Engineer: The target is a Fic family protein from Parasutterella.

Target sequence: MKKWCYEVNEKRNELLKSGDIYDKYLFTFESHLDLLTIHPWVDGNGRTSRLVMNQLQFELGLIPAKILKEDIAEYIDALIKAREGHDPSVFSSFMMALHIRNLQAEITEFKKSQEVSEDKTIFS

Starting minibinder: MKKKKRKRKILRRLLRYQEAAELLKKNEKKYEKNGDTDDGKKKIEDIKFLKEYYEFMANYYKEKYLKLD

Co-folded model of the target and the binder:
């Protein structure tokens, strides 16, 4: 835990100087996988470690990546595949795809809300 | 006034989304030269979507800011 925090904080400070948003996301997903490998949480689904990942994402100026209840099975499967295959990119690619899927759903909901608001404007 | 404070908050959000969108445009150009692999193509697609997301949000807050006049 202390070693993980130290190494992550050093890399975070380096990345704060970067404008590469995609690389920042990948770093946060790989750091999350590392944390779960070192300190599996007692709740068994990684909820606490996801909050830590979201804090890191916030510190890097990113929109935090969320895992919905519907996604938990896929998320656990990606963790297992990345560990068993010794390939962290399996997990980080899954997390990026999931984040984008959720942002896509957010845009769809924003567009629906905006269209309803404009259609219902009586006093312009 | 509450309206002046709310207008500044909206402007701050607008500028953050615009800055992120501009960074993602630079990221896109950087990675287009590496787009010959399947992994590179997926990365470019993800960057393009993130850019579009931030552009959409920037436009949303721009319109909201102008309507407070």
């Amino acid at each position: 835990m202390k070693k993980w925090c130290y190494e992550v904080n050093e890399k975070r400070n380096e990345l704060l100087k970067s404008g590469d948003i995609y690389d920042k996301y990948l770093f946060t997903f790989e750091s999350h996988l590392d944390l779960l490998t070192i300190h599996p949480w007692v709740d068994g689904n990684g909820r606490t470690s996801r909050l830590v990942m979201n804090q890191l994402q916030f510190e890097l100026g990113l929109i935090p990546a969320k895992i919905l209840k519907e996604d938990i099975a896929e998320y656990i499967d990606a963790l297992i595949k990345a560990r068993e295959g010794h390939d962290p990119s399996v997990f980080s690619s899954f997390m990026m795809a999931l984040h984008i899927r959720n942002l896509q759903a957010e845009i769809t909901e924003f567009k629906k809300s905006q269209e309803v608001s404009e259609d219902k404007t009586i006093f312009s | 006034m509450k309206k002046k404070k709310r207008k500044r908050k909206i402007l701050r959000r607008l500028l953050r989304y615009q800055e992120a969108a501009e960074l993602l445009k630079k990221n896109e150009k950087k990675y287009e030269k590496n787009g010959d692999t399947d992994d590179g193509k997926k990365k470019i697609e993800d960057i393009k979507f993130l850019k579009e997301y931030y552009e959409f949000m920037a436009n949303y807050y721009k319109e909201k800011y102008l309507k407070l006049d």

All structures and outcomes here are computed, and only experiments could confirm them.

The first step is I47→V. Binder I47, in helix 2, rests against target Y22. What happens?

Analyst: It scores level with the starting design, which remains the baseline. Valine still touches Y22, and binder Y31 moves its packing from target D20 to Y22. A slightly smaller hydrophobic side chain seems sufficient.

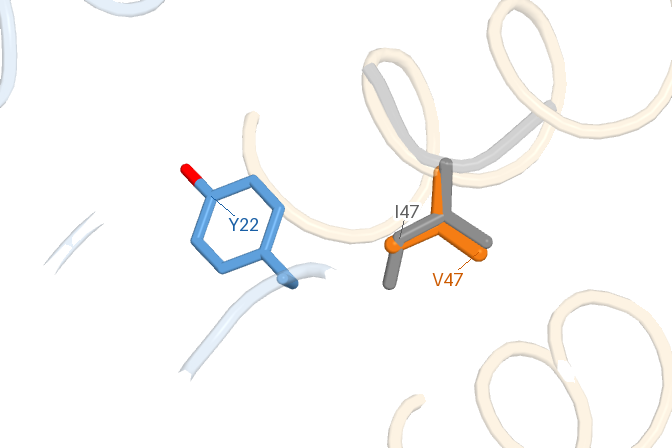
I47→V beside target Y22, with the old side chain gray, the new one orange and target residues blue. Only one of the repeated predictions is pictured each time, with dashes for its possible hydrogen bonds; only those that persist from model to model count as bonds in the text.

Engineer: What about R16→Q in helix 1? The arginine only grazes target G61.

Analyst: Predicted binding is essentially unchanged, so R16 stays. Glutamine makes no lasting target contact, which suggests that the arginine's charge contributes little in this design.

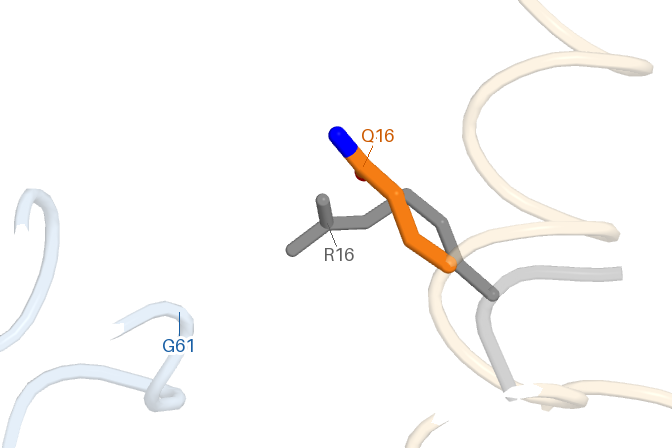
R16→Q near target G61.

Engineer: K30, also in helix 1, forms a salt bridge with target D20. How does K30→M fare?

Analyst: About as well as the baseline, which keeps its lysine. Methionine lies against D20, and that packing may make up for the lost charge pair.

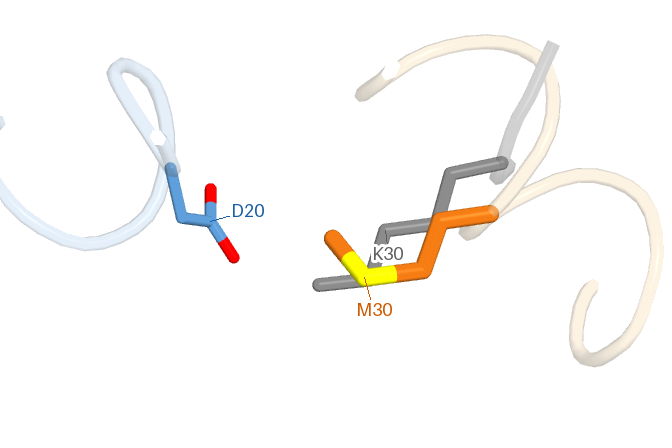
K30→M beside target D20.

Engineer: Next is Y54→K. This helix 2 tyrosine packs against target I63.

Analyst: It scores far below the baseline and is dropped. The binder has no reliable placement, so new contacts can't be read. A long, positively charged side chain may be poorly accommodated beside the hydrophobic I63.

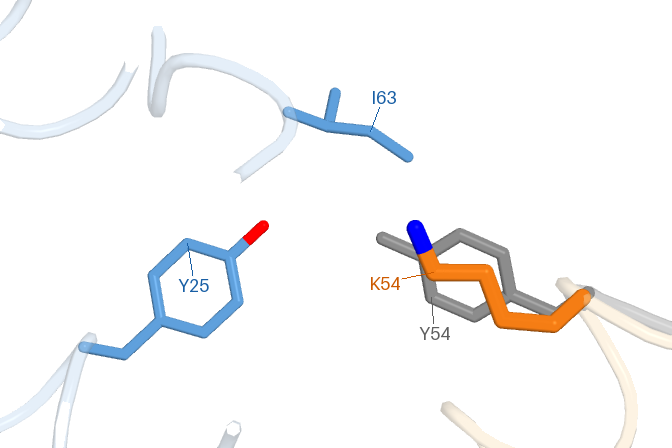
Y54→K with target Y25 and I63.

Engineer: And L23→F, where the helix 1 leucine touches target G19 and I21?

Analyst: The modelled interface deteriorates sharply, leaving no trustworthy pose, and leucine stays. Both side chains are hydrophobic, so the likely problem is fitting a large, rigid ring against the target's G19 loop.

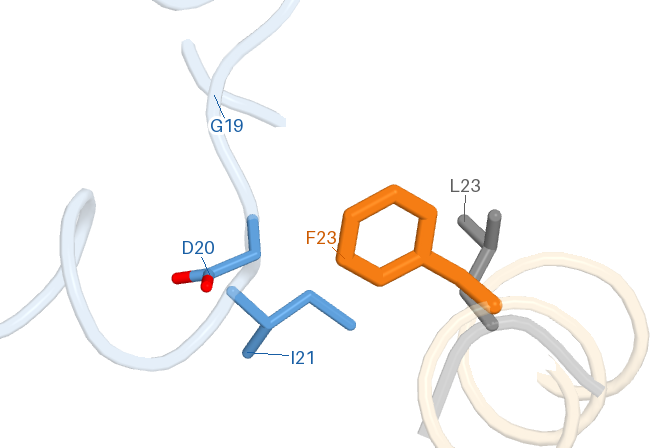
L23→F with target G19, D20 and I21.

Engineer: Back at the arginine that brushes target G61, what does R16→N do?

Analyst: It underperforms in silico and is set aside. Asparagine has no stable target contact, and binder N27 loses its hydrogen bond to the target's G19 backbone. Since glutamine is tolerated, charge loss is an unlikely explanation. Asparagine's lower preference for helices could matter.

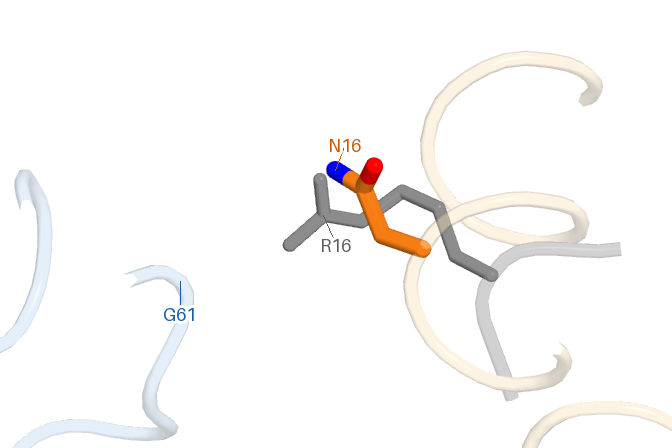
R16→N near target G61.

Engineer: How about I47→N, replacing the isoleucine against target Y22?

Analyst: That is predicted to bind much more weakly, so I47 remains. The docking becomes uncertain. Set beside the valine result, this suggests that the Y22 ring needs a nonpolar partner here, which an amide can't supply.

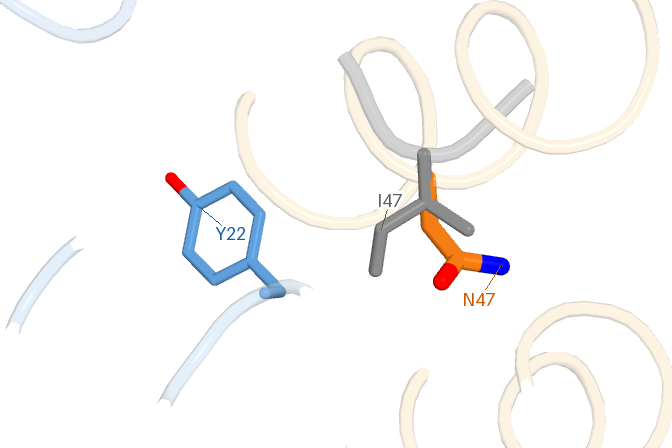
I47→N beside target Y22.

Engineer: N27, in helix 1, hydrogen bonds to the backbone of target G19 and I21. What comes of N27→H?

Analyst: The variant underperforms by a wide margin and is discarded. No dependable pose emerges. Backbone hydrogen bonds need precise geometry, which histidine's ring may be unable to provide here.

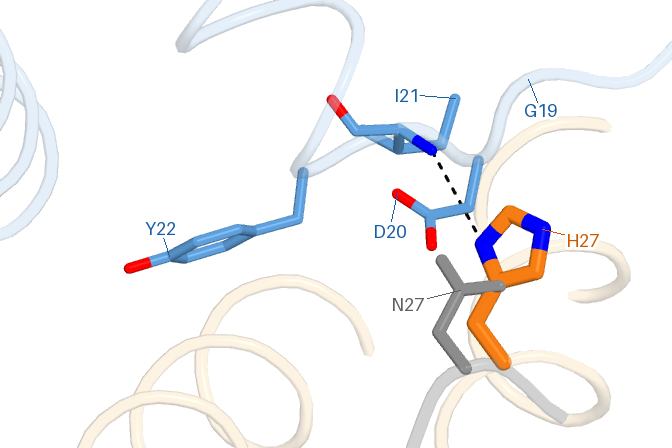
N27→H with target G19, D20, I21 and Y22.

Engineer: And N27→E, replacing that same backbone-bonding asparagine?

Analyst: It outperforms the baseline in silico and takes its place. Glutamate packs against target D20 and I21 and hydrogen bonds to the backbone of I21 and Y22, while binder Y31 stops packing on D20. Backbone NH groups at the start of a helix are good partners for a carboxylate, which probably outweighs the nearby negative charge of D20.

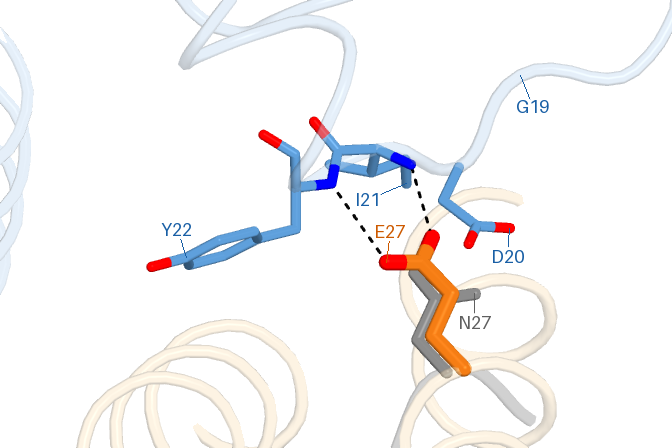
N27→E with target G19, D20, I21 and Y22.

Engineer: With E27 in place, the next edit is L24→K. This helix 1 leucine sits against target I21.

Analyst: It is predicted to weaken binding greatly, so leucine is retained. The complex has no convincing arrangement. Lysine presumably trades a good hydrophobic contact for a charge that I21 can't stabilize.

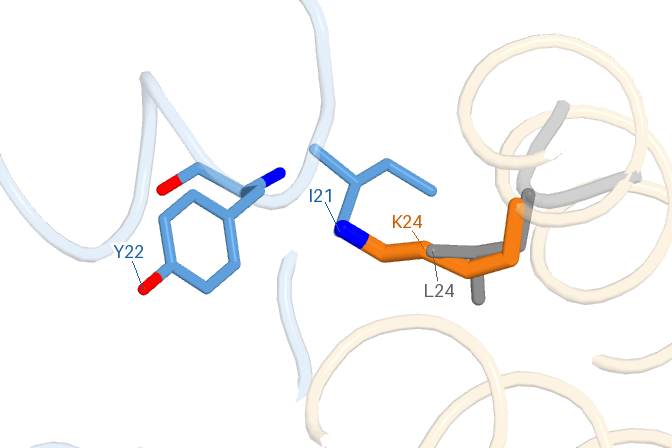
L24→K laid onto the earlier design's pose, with target I21 and Y22.

Engineer: F56, in helix 2, packs against target I107, F110 and K111. What does F56→H give?

Analyst: A variant that scores well below the baseline and isn't kept. Histidine holds only F110, the binder shifts, and binder K43 loses a salt bridge to target D23. A smaller, more polar ring seems unable to cover this largely hydrophobic patch.

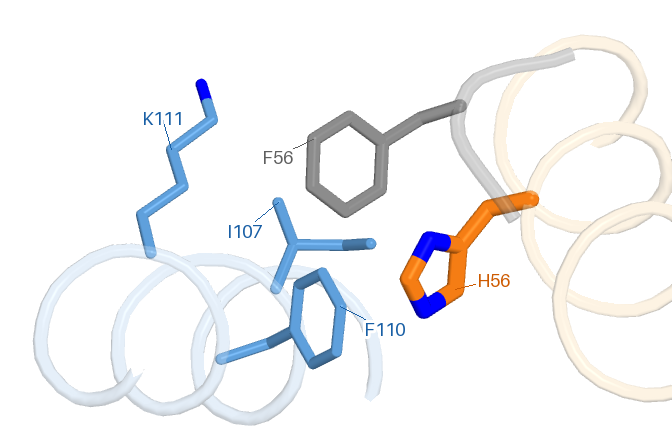
F56→H with target I107, F110 and K111.

Engineer: Now Y54→N. In the current baseline, the tyrosine packs against target I63 and hydrogen bonds to target Y25.

Analyst: The modelled interface improves, and N54 is carried forward. Asparagine only skims I63, and the salt bridge from binder K43 to target D23 disappears, so the contacts don't explain the gain. The ring is evidently dispensable. Lysine's poor result, on the earlier baseline, may reflect its charge or length.

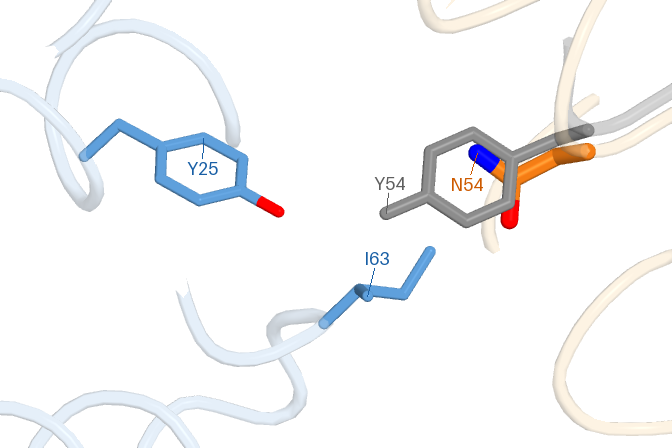
Y54→N with target Y25 and I63.

Engineer: What about F49→L in helix 2? The phenylalanine lies across target I100, L103 and Q104.

Analyst: The prediction hardly moves, and F49 stays. Leucine reaches only I100, but neighboring binder L50 now packs there too, perhaps compensating for the smaller side chain.

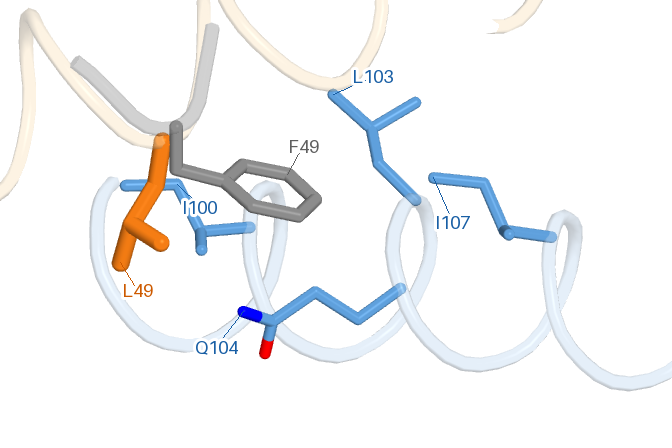
F49→L with target I100, L103, Q104 and I107.

Engineer: This step is L23→Q/Y53→A. L23 touches target I21. Y53, in helix 2, packs against target I63, L103, E106 and I107, and hydrogen bonds to E106.

Analyst: The pair is predicted to bind more tightly and becomes the baseline. Q23 still touches I21, while A53 keeps only L103. Binder R16 gains packing and a backbone hydrogen bond with target F58, binder Y17 reaches I63, and binder D46 stops packing on target Y22. Removing the tyrosine might let helix 1 settle closer, but neither edit can be credited alone.

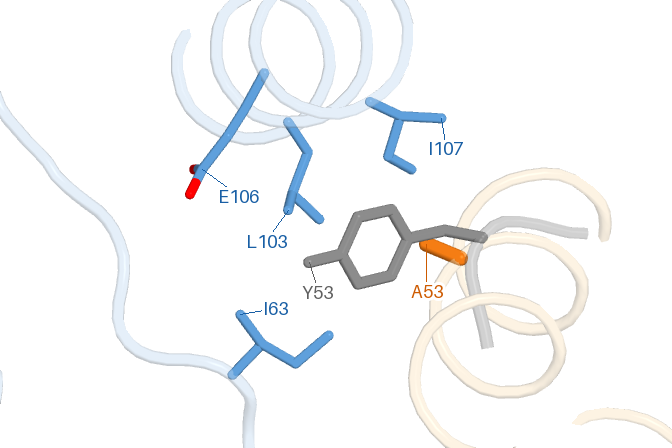
Y53→A with target I63, L103, E106 and I107.

Engineer: Next comes A20→N/F49→K. Binder A20, in helix 1, lightly touches target I21 and G61, and F49 covers target I100, L103 and Q104.

Analyst: Together they score below the baseline, so neither is adopted. N20 packs against I21 and hydrogen bonds to the G61 backbone, while K49 retains only I100. Binder R16 loses its hydrogen bond to target F58 but packs on G61 and I63, and binder D46 returns to target Y22. A charge on the hydrophobic patch is a plausible cause, though the edits aren't separated.

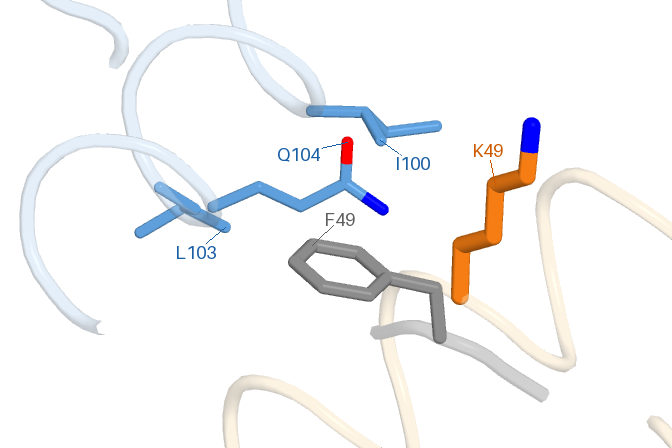
F49→K with target I100, L103 and Q104.

Engineer: Y60, in helix 2, rests on target F110. Does Y60→F change anything?

Analyst: Nothing appreciable in silico, and the baseline stands. Phenylalanine meets F110 as well, so the hydroxyl appears unnecessary for this contact.

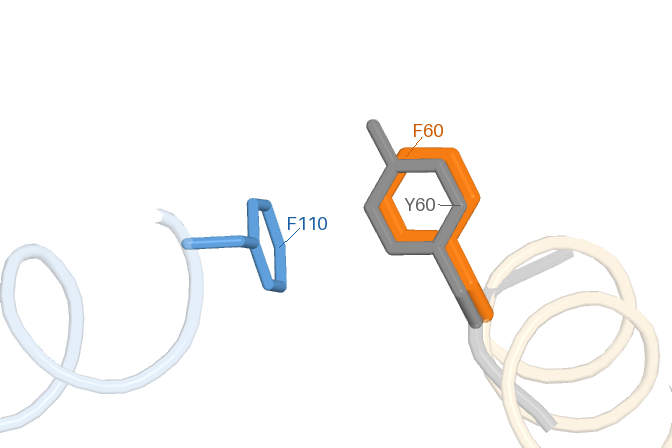
Y60→F beside target F110.

Engineer: And L14→A? That helix 1 leucine has no persistent contact with the target.

Analyst: It is predicted to bind more weakly, so L14 is kept. Alanine makes no steady contact either, leaving the interface contacts no help in explaining this. Leucine may support the binder's own fold.

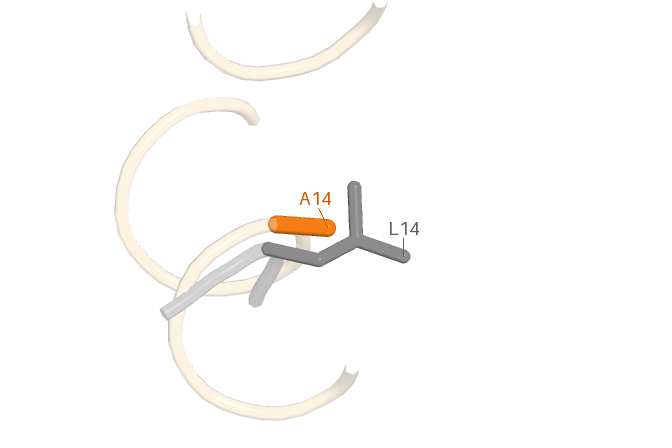
L14→A, with no target residue close enough to be drawn.

Engineer: What about A20→N/M57→L? Binder A20 grazes target I21 and G61, and M57, in helix 2, just brushes target I63.

Analyst: The pair scores on a par with the baseline and isn't taken up. N20 again packs on I21 and bonds to the G61 backbone, and L57 packs against target I63, I122 and F123. Binder Q23 gains a hydrogen bond to target D20, while binder R16 leaves target F58 for G61. Gains and losses may cancel. That N20 is tolerated here points toward K49 in the earlier pair, without proving it.

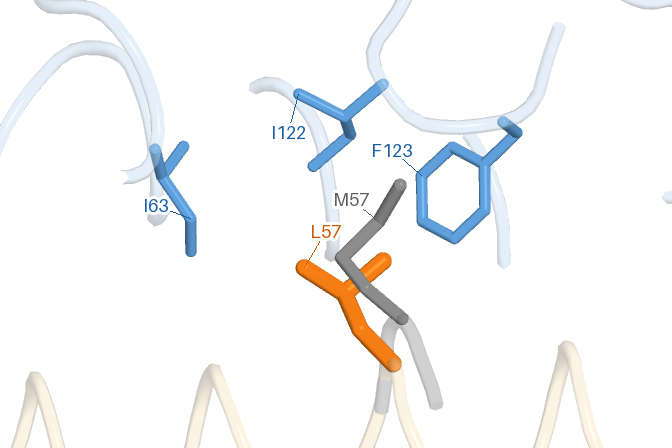
M57→L with target I63, I122 and F123.

Engineer: Which design is best overall?

Analyst: The one carrying L23→Q/N27→E/Y53→A/Y54→N. It scores far above the starting design, and its interface is predicted with confidence.

Final sequence: MKKKKRKRKILRRLLRYQEAAEQLKKEEKKYEKNGDTDDGKKKIEDIKFLKEANEFMANYYKEKYLKLD

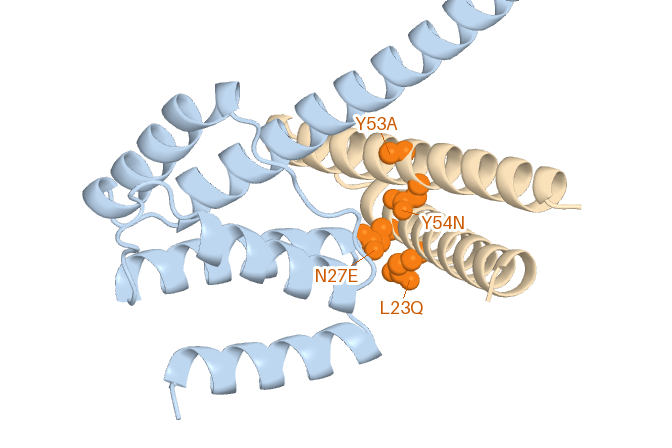
The final complex, with the target pale blue, the binder pale orange and side chains that differ from the start as orange spheres.

Engineer: So what does this target want from a binder?

Analyst: Around target D20, I21 and Y22, the predictions favor glutamate at binder position 27 to accept backbone hydrogen bonds, with hydrophobic side chains at 24 and 47. Glutamine fits at 23, and position 30 accepts either lysine or methionine.

Along the target helix from I100 to K111, they favor phenylalanine at binder position 56, phenylalanine or leucine at 49, and either aromatic residue tried at 60. Between these patches, the best model has small side chains at 53 and 54, the alanine arriving together with Q23, while binder R16 and Y17 reach target F58 and I63.

The predictions argue against phenylalanine at 23, histidine at 27 or 56, asparagine at 16 or 47, and lysine at 24, 54 and probably 49. They also favor keeping binder L14, even though it lies away from the interface.